Researcher: What surface of the target does this antibody cover?

Modeller: It covers a mostly helical face of a response regulator receiver protein from Bacteroidota. A stretch rich in charged side chains lies beside a more hydrophobic helix and the loop that follows it. All structures and binding outcomes here are computed, not measured.

Researcher: The target sequence is: MIKSNPKIFIVDDELLLSEMLTDYLKDQYEGFQIQSFSTGEACLQSLGEQPDVVVLDYYLNSKERDAANGIDILKQIKKRKRALPVIMLSSQESYGTAAQTIMYGAVHYVIKGQDAFKEIFELIKANV

The starting Fv, numbered sequentially along each chain, is: VH: QITLKESGPTLVKPTQTLTLTCTFSGFSLDTRGVALSWIRQPPGKALEWLASIVKEDMKQYNPSLKSRLTVTKDTSKNQVVLTMTNMDPVDTATYYCARLSLYDGLYWGQGTLVTVSS VL: DIQMTQSPSSLSTSVGDRVTITCRASQDINIFLAWYQQKPGKAPKLLIYDATNLKSGVASRFSGSGSGTDFTFTISSLQPEDVATYFCQQDLIFPYTFGQGTKLEIK

Folding the sequences together gives this model.
């Protein structure tokens, strides 16, 4: 880690998941400054606070599973802040989904599961 | 100074496999936000996206054609190869390779017309 | 797949006229729509990306507007060199899909 107090944005409409991930990350390093957003729009409005990394849910705020709201937020983040690392988080594994997130500039795609929080922590350390 | 050039056969018989090569320069496929894509256009019809290859040899295939398509790359030659099996006359089209960039869209090769007939 | 419905399918008008072409996406694509011009025997040329952004080197008479599902492409004053087919394309979700095109002709 290059920065002593990295600012981390977590964007996920599942409140329990966001709280569990926040607790996990703070247990790993108490210097993390963590802010959670339940919508992509709120995250975009707060990019001026200069987060060091964003953890972004793939199916953000969509009741219709055909829409990948996280993808449009990823594209908007990277178009505004090209250097800002974005880690995508999803409940599904798909080659097409992973390739698309990498095409749109995500640093990695993490599948929700037993080791997801540990993987997110290692990716945050590698990118801040 | 991006360049892309499609090469391969212009006439293919039904049931044969088409192999097209895109030779490119002026960009790297080892860059996030960049892909090399294959797109075709049947005469007088809409463009159809076939496949993309991105960083770390990750690939996307049009689901309607996925069983027939393979994309591979050879970084030592700056080439990407499209293979399409079981060609049919309806697959007659101009085939383009293109560089897709998150930041400035598509940069197209000149295209190559592939005719599928007996 | 996201269906792109473009209208009109063809348009014949006079030099100097304002041209308007519309494109509708079957689901919300935010701003992630591009407009292309294609002349016979040539590869498509990108004119507009992200619904409204003019590609560098493209004439200022071309413009785009819209977001969500409804998008509009405009030529403010038609020139003879603008005779072509015009396509919209969504680039939010793979497979990226194109409108059927609008063939523009001069009377």
């Amino acid at each position: 880690m290059i920065k002593s107090n990295p600012k981390i944005f977590i964007v996920d409409d599942e409140l329990l998941l966001s709280e569990m991930l926040t607790d996990y990350l703070k247990d790993q390093y108490e210097g993390f400054q963590i802010q959670s957003f339940s919508t992509g729009e709120a995250c975009l409005q707060s990019l001026g606070e200069q987060p060091d990394v964003v953890v972004l849910d793939y199916y953000l705020n969509s009741k219709e599973r055909d829409a990948a709201n996280g993808i449009d937020i990823l594209k908007q983040i990277k178009k505004r802040k090209r250097a800002l690392p974005v880690i995508m988080l999803s409940s599904q594994e798909s080659y097409g989904t992973a390739a698309q997130t990498i095409m749109y500039g995500a640093v990695h795609y993490v599948i929700k599961g037993q080791d997801a929080f540990k993987e997110i922590f290692e990716l945050i350390k590698a990118n801040v | 100074q991006i360049t892309l050039k499609e090469s391969g056969p212009t006439l293919v018989k039904p049931t044969q496999t088409l192999t097209l090569t895109c030779t490119f320069s002026g960009f790297s496929l080892d860059t996030r936000g960049v892909a090399l894509s294959w797109i075709r256009q049947p005469p007088g019809k809409a463009l159809e996206w076939l496949a993309s290859i991105v960083k770390e040899d990750m690939k996307q295939y049009n689901p309607s054609l996925k069983s027939r398509l393979t994309v591979t790359k050879d970084t030592s030659k700056n080439q990407v190869v499209l293979t399409m099996t079981n060609m049919d006359p309806v697959d007659t089209a101009t085939y383009y390779c293109a560089r897709l960039s998150l930041y400035d869209g598509l940069y197209w090769g000149q295209g190559t017309l592939v005719t599928v007939s007996s | 797949d996201i269906q792109m419905t473009q209208s009109p399918s063809s348009l014949s008008t006079s030099v100097g006229d304002r041209v308007t072409i519309t494109c509708r996406a079957s689901q919300d694509i935010n701003i992630f729509l591009a407009w292309y011009q294609q002349k016979p025997g040539k590869a498509p040329k990108l004119l507009i990306y992200d619904a409204t952004n003019l590609k560098s080197g493209v004439a200022s008479r071309f413009s785009g507007s819209g977001s969500g599902t409804d998008f509009t492409f405009t030529i403010s004053s038609l020139q003879p060199e603008d005779v072509a087919t015009y396509f919209c394309q969504q680039d939010l979700i793979f497979p990226y899909t194109f409108g059927q095109g609008t063939k523009l002709e001069i009377k």

How does heavy-chain Y103W, in CDR-H3, fare?

Modeller: It comes out ahead in the prediction and becomes the working design. The tyrosine rests against target R82. Tryptophan keeps that contact and adds a hydrogen bond to the backbone of target K78, which may explain the gain. Elsewhere, heavy-chain G33 gains a backbone hydrogen bond with target I102, while heavy-chain Q60 loses its bond to target G96.

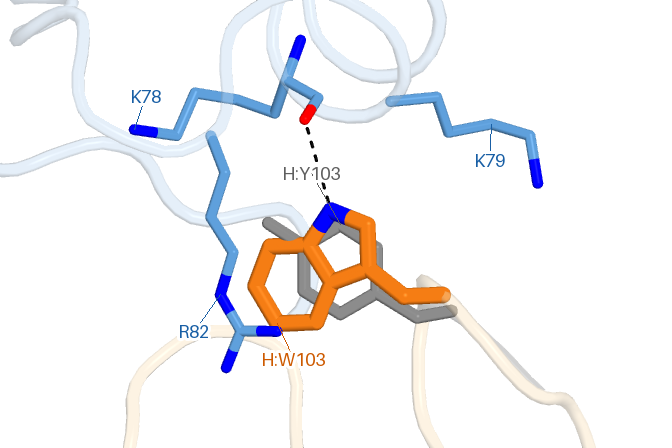
Heavy-chain Y103W beside target K78, K79 and R82, with the old side chain gray, the new one orange and target residues blue. The close-ups each come from a single predicted structure, whose polar contacts are dashed; only those that persist from model to model count as bonds in the text.

Researcher: What about light-chain T52D, in CDR-L2?

Modeller: That falls far behind, so threonine stays. It has no steady contact with the target, and the variant cannot be placed reliably, so the contacts do not explain the loss.

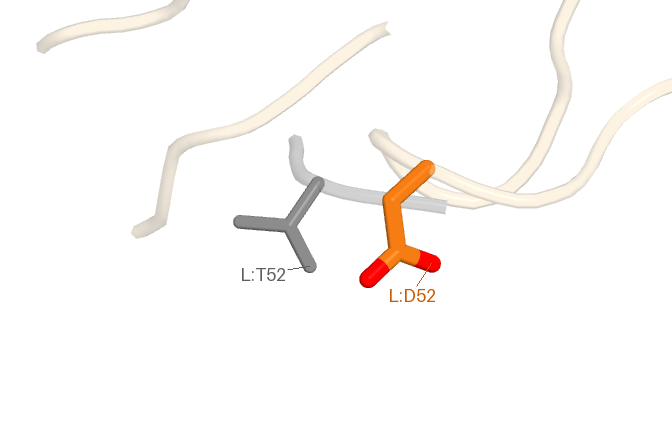
Light-chain T52D, with no target residue near enough to draw.

Researcher: And heavy-chain V34L + heavy-chain Q60P + light-chain D28L?

Modeller: The combination lands far behind and is dropped. Beforehand, heavy-chain V34 in CDR-H1 grazes target M103, heavy-chain Q60 in CDR-H2 lies against target A99, and light-chain D28 in CDR-L1 has no lasting contact. Afterwards there is no dependable binding arrangement. Proline could distort CDR-H2, but this trial cannot single out any swap.

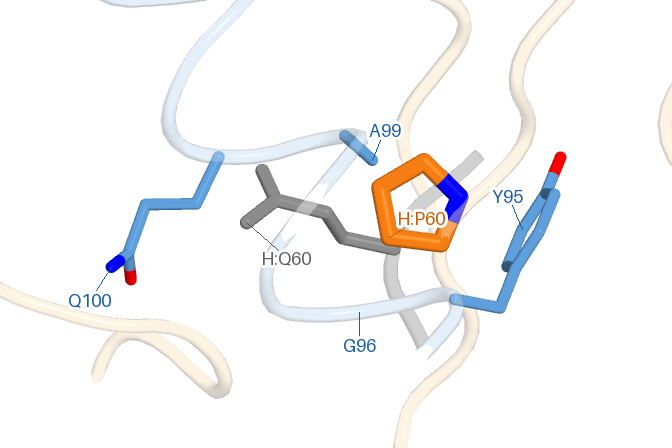
Heavy-chain Q60P beside target Y95, G96, A99 and Q100.

Researcher: What does light-chain D91I do in CDR-L3?

Modeller: It puts the design far behind in the prediction, and aspartate is retained. The aspartate forms a salt bridge with target K75, alongside backbone hydrogen bonding to target K75 and Y104. With isoleucine, the placement becomes uncertain. A branched hydrocarbon probably leaves that lysine without a countercharge inside the interface.

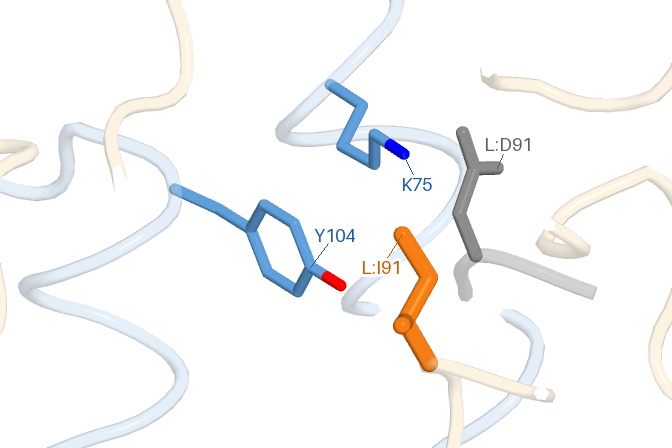
Light-chain D91I beside target K75 and Y104.

Researcher: How about light-chain F32W, in CDR-L1?

Modeller: This one comes out ahead and is carried forward. Phenylalanine lies against target D72, K75 and Q76. Tryptophan spreads across target K75, Q76 and K79 and hydrogen-bonds to D72. Its broad ring and NH donor plausibly suit a patch where long side chains adjoin a carboxylate. Heavy-chain V54 also reaches target I102 and heavy-chain Q60 regains its bond to target G96, though light-chain L92 loses a backbone bond to target Y104.

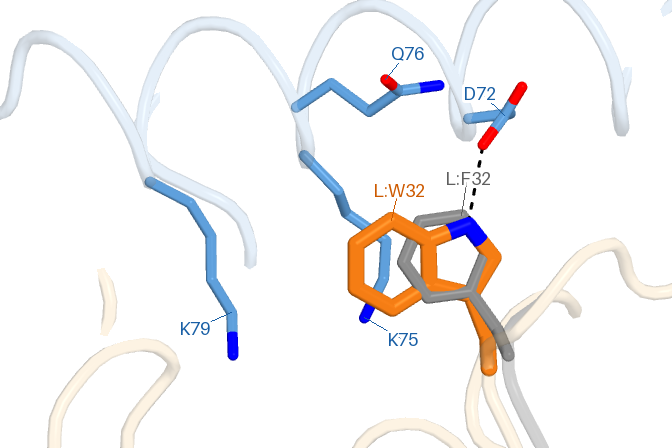
Light-chain F32W beside target D72, K75, Q76 and K79.

Researcher: What happens with heavy-chain Q60I?

Modeller: The prediction puts it ahead, so it joins the working design. Isoleucine gives up glutamine's contact and hydrogen bond with target G96 but still sits against target A99 and Q100. A nonpolar side chain may fit better beside that alanine.

The surroundings shift too. Heavy-chain M58 meets target Y95, light-chain F94 meets target M103, and light-chain L92 recovers its bond to target Y104. Meanwhile, heavy-chain G33 loses its bond with target I102, and heavy-chain V54 loses its packing on target A99 and I102. The benefit may therefore not be purely local.

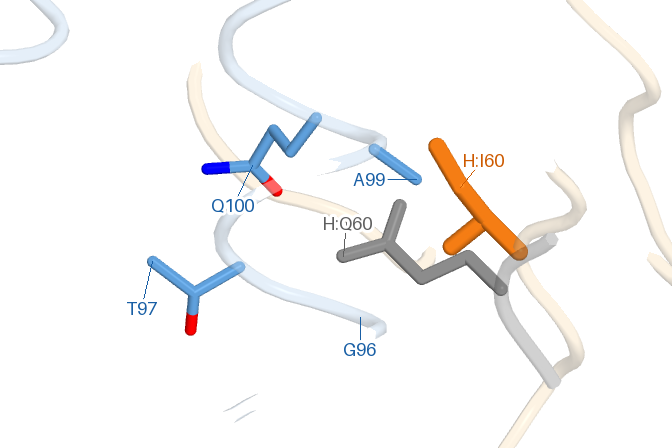
Heavy-chain Q60I beside target G96, T97, A99 and Q100.

Researcher: And heavy-chain R32S, in CDR-H1?

Modeller: It comes out about level and is not adopted. Arginine lies along target G105 and V107 and hydrogen-bonds to the backbone of A106 and V107. Serine keeps the G105 contact and the A106 bond. Heavy-chain G33 switches its backbone bond from target M103 to I102, and heavy-chain V54 regains target A99 and I102. Arginine's length and charge appear dispensable.

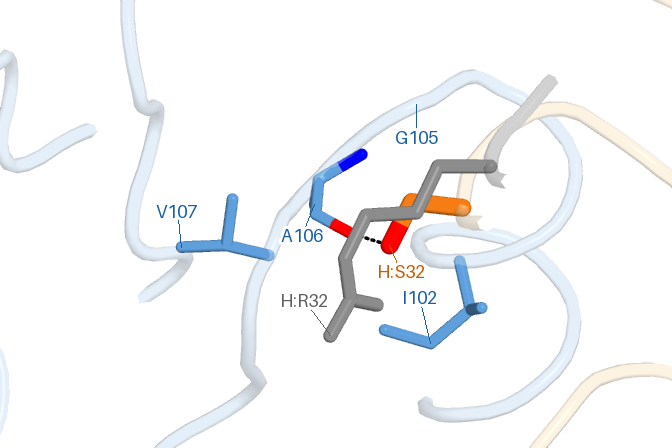
Heavy-chain R32S beside target I102, G105, A106 and V107.

Researcher: What does heavy-chain W103Y, the return to tyrosine, give now?

Modeller: The prediction hardly moves, so the working design keeps tryptophan. Tyrosine loses the hydrogen bond to the target K78 backbone but still leans on target R82. Tryptophan's earlier advantage seems to depend on the rest of the interface, which has since changed.

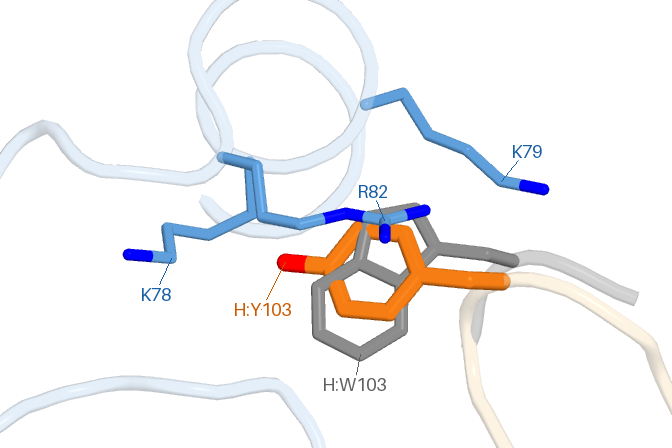
Heavy-chain W103Y beside target K78, K79 and R82.

Researcher: How does heavy-chain A35L + heavy-chain M58K + light-chain D50Y compare?

Modeller: It comes out far behind, and none of it is kept. In the working design, heavy-chain A35 in CDR-H1 touches target M103, and heavy-chain M58 in CDR-H2 covers target Y95, A98, A99 and I102. Light-chain D50 in CDR-L2 forms a salt bridge with target K79. The variant gives no trustworthy complex. Crowding, a charge on a hydrophobic patch and a lost salt bridge are all possible causes that this trial cannot separate.

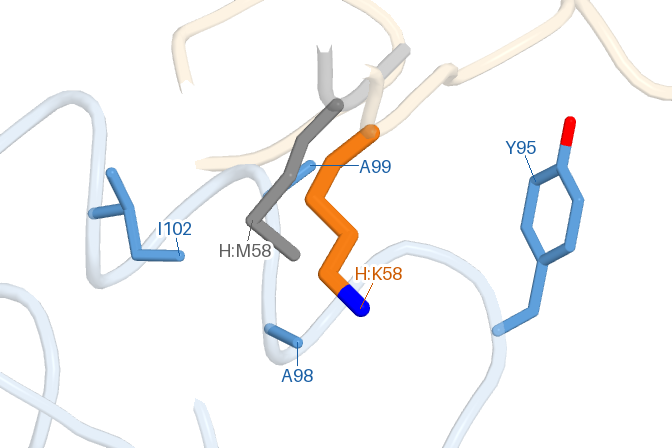
Heavy-chain M58K beside target Y95, A98, A99 and I102.

Researcher: What about heavy-chain R32L?

Modeller: It is roughly a tie, and arginine stays. Leucine still touches target G105 but gives up the packing on V107 and the hydrogen bonds to that target loop. As the serine result also suggests, those arginine contacts seem to add little.

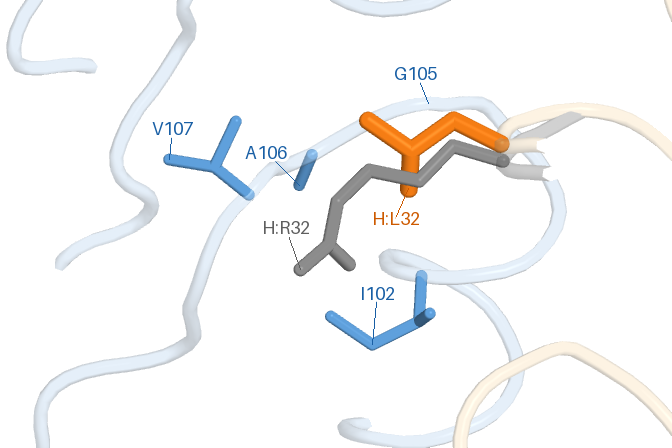
Heavy-chain R32L beside target I102, G105, A106 and V107.

Researcher: And light-chain D50S?

Modeller: Serine comes out behind in the prediction, so aspartate remains. The salt bridge to target K79 dwindles to a glancing contact, and a new backbone hydrogen bond between heavy-chain D57 and target Y95 apparently does not compensate. This single swap suggests that the negative charge matters, which also fits the combined trial with tyrosine here.

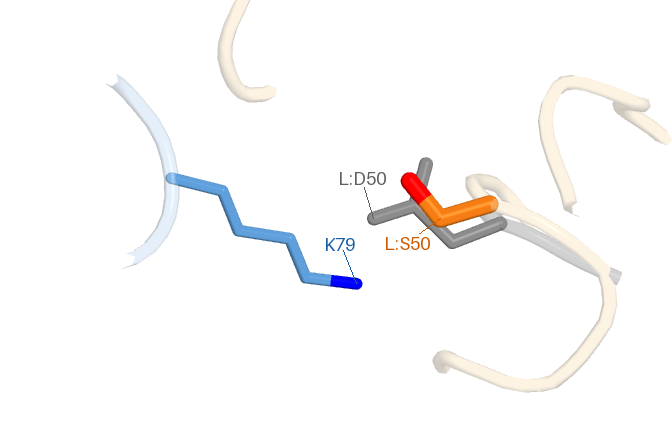
Light-chain D50S beside target K79.

Researcher: What comes of E56F + L100Y + W103Y, all heavy-chain swaps?

Modeller: Together they come out ahead and become the working design. In CDR-H2, heavy-chain E56 has no stable contact, whereas phenylalanine settles against target I102 and H108. In CDR-H3, heavy-chain L100 touches target M103, and tyrosine extends that to target Y104. Heavy-chain Y103 keeps both the bond to the target K78 backbone and the contact with target R82.

Heavy-chain V54 regains target A99 and I102, heavy-chain G33 moves its backbone bond from target M103 to I102, and heavy-chain R32 loses its hydrogen bonds to the target loop. Wider aromatic coverage of the hydrophobic surface is a reasonable explanation, but no swap can take the credit alone.

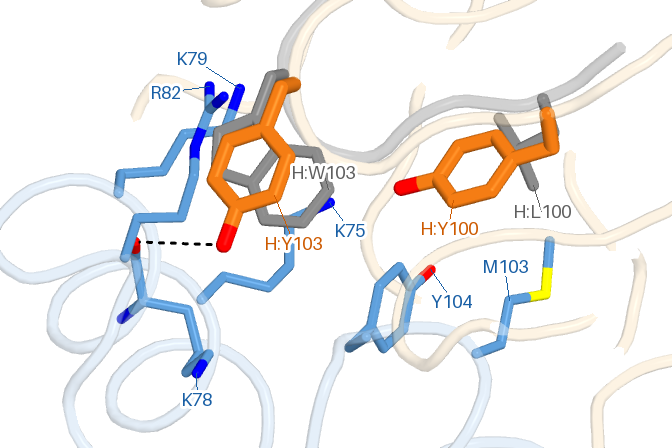
Heavy-chain W103Y + L100Y beside target K75, K78, K79, R82, M103 and Y104.

Researcher: How does light-chain F94T, in CDR-L3, do?

Modeller: It is neither ahead nor behind, and phenylalanine stays. Either side chain only brushes target Q100, so the ring probably contributes little. Light-chain L92 gains a backbone hydrogen bond to target Y104, while light-chain D91 loses a hydrogen bond to the same residue.

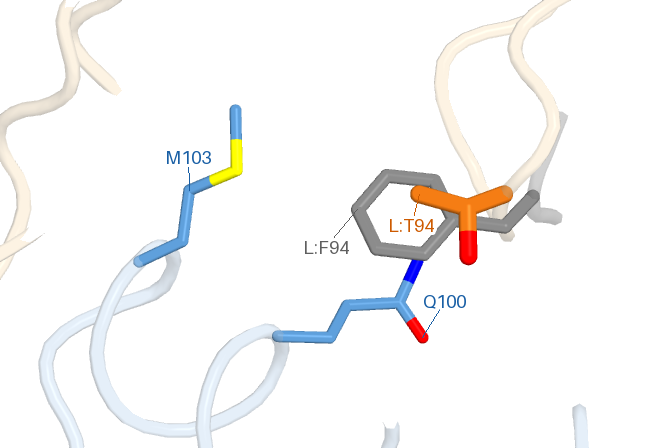
Light-chain F94T beside target Q100 and M103.

Researcher: And heavy-chain V54F, in CDR-H2?

Modeller: That drops far behind in the prediction and is set aside. Valine nestles against target A99, I102 and M103, while phenylalanine reaches only I102. Heavy-chain M58 gains contact with target I102, but heavy-chain R32 leaves target G105. Hydrogen bonds are also lost between heavy-chain G33 and target I102, and between light-chain D91 and target Y104. The ring is probably too bulky for this spot and unsettles both chains.

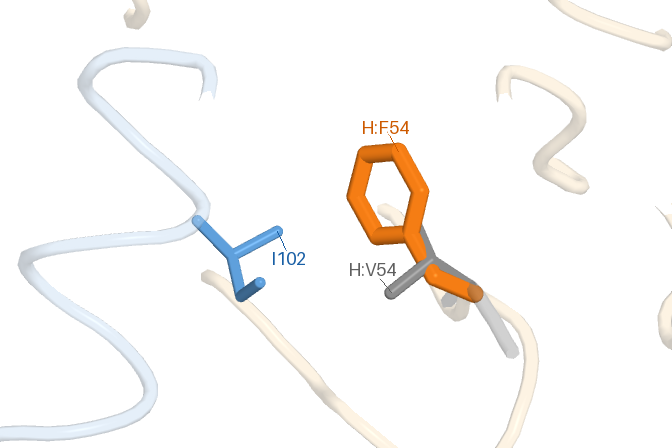
Heavy-chain V54F beside target I102, with the old binder laid onto the new pose.

Researcher: Which design is best overall?

Modeller: The one carrying heavy-chain E56F + Q60I + L100Y and light-chain F32W, with heavy-chain position 103 back at tyrosine. It comes out far ahead of the start in the prediction, with a confidently modelled interface. Its sequence is: VH: QITLKESGPTLVKPTQTLTLTCTFSGFSLDTRGVALSWIRQPPGKALEWLASIVKFDMKIYNPSLKSRLTVTKDTSKNQVVLTMTNMDPVDTATYYCARYSLYDGLYWGQGTLVTVSS VL: DIQMTQSPSSLSTSVGDRVTITCRASQDINIWLAWYQQKPGKAPKLLIYDATNLKSGVASRFSGSGSGTDFTFTISSLQPEDVATYFCQQDLIFPYTFGQGTKLEIK

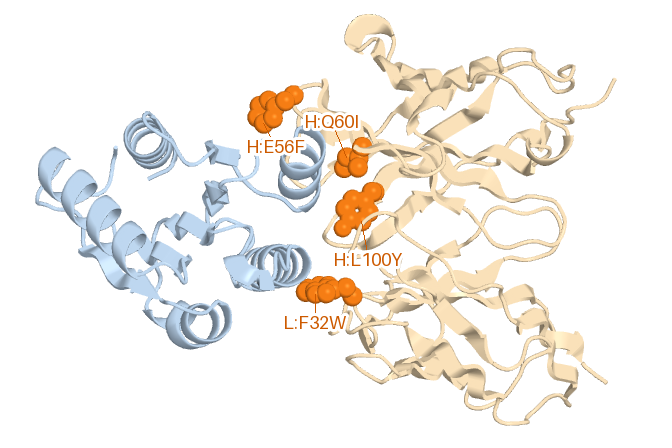
The whole final complex, with the target pale blue, the binder pale orange and side chains that differ from the start as orange spheres.

Researcher: So what does this target want from a binder?

Modeller: On the charged helix, the predictions favor acidic side chains at light-chain 50 and 91, facing target K79 and K75 respectively. They also favor tryptophan at light-chain 32, where it can both pack and donate a hydrogen bond to target D72.

Around target A99, I102, M103 and Y104, they favor nonpolar cover of a fitting size: compact valine at heavy-chain 54, isoleucine at heavy-chain 60 and, judged only in combination, aromatics at heavy-chain 56 and 100. Either tyrosine or tryptophan at heavy-chain 103 can serve against target R82, while heavy-chain 32 and light-chain 94 tolerate the smaller residues tried.

They disfavor removing either lysine's acidic partner, a bulky ring at heavy-chain 54, and aspartate at light-chain 52, even though the threonine there makes no steady contact with the target.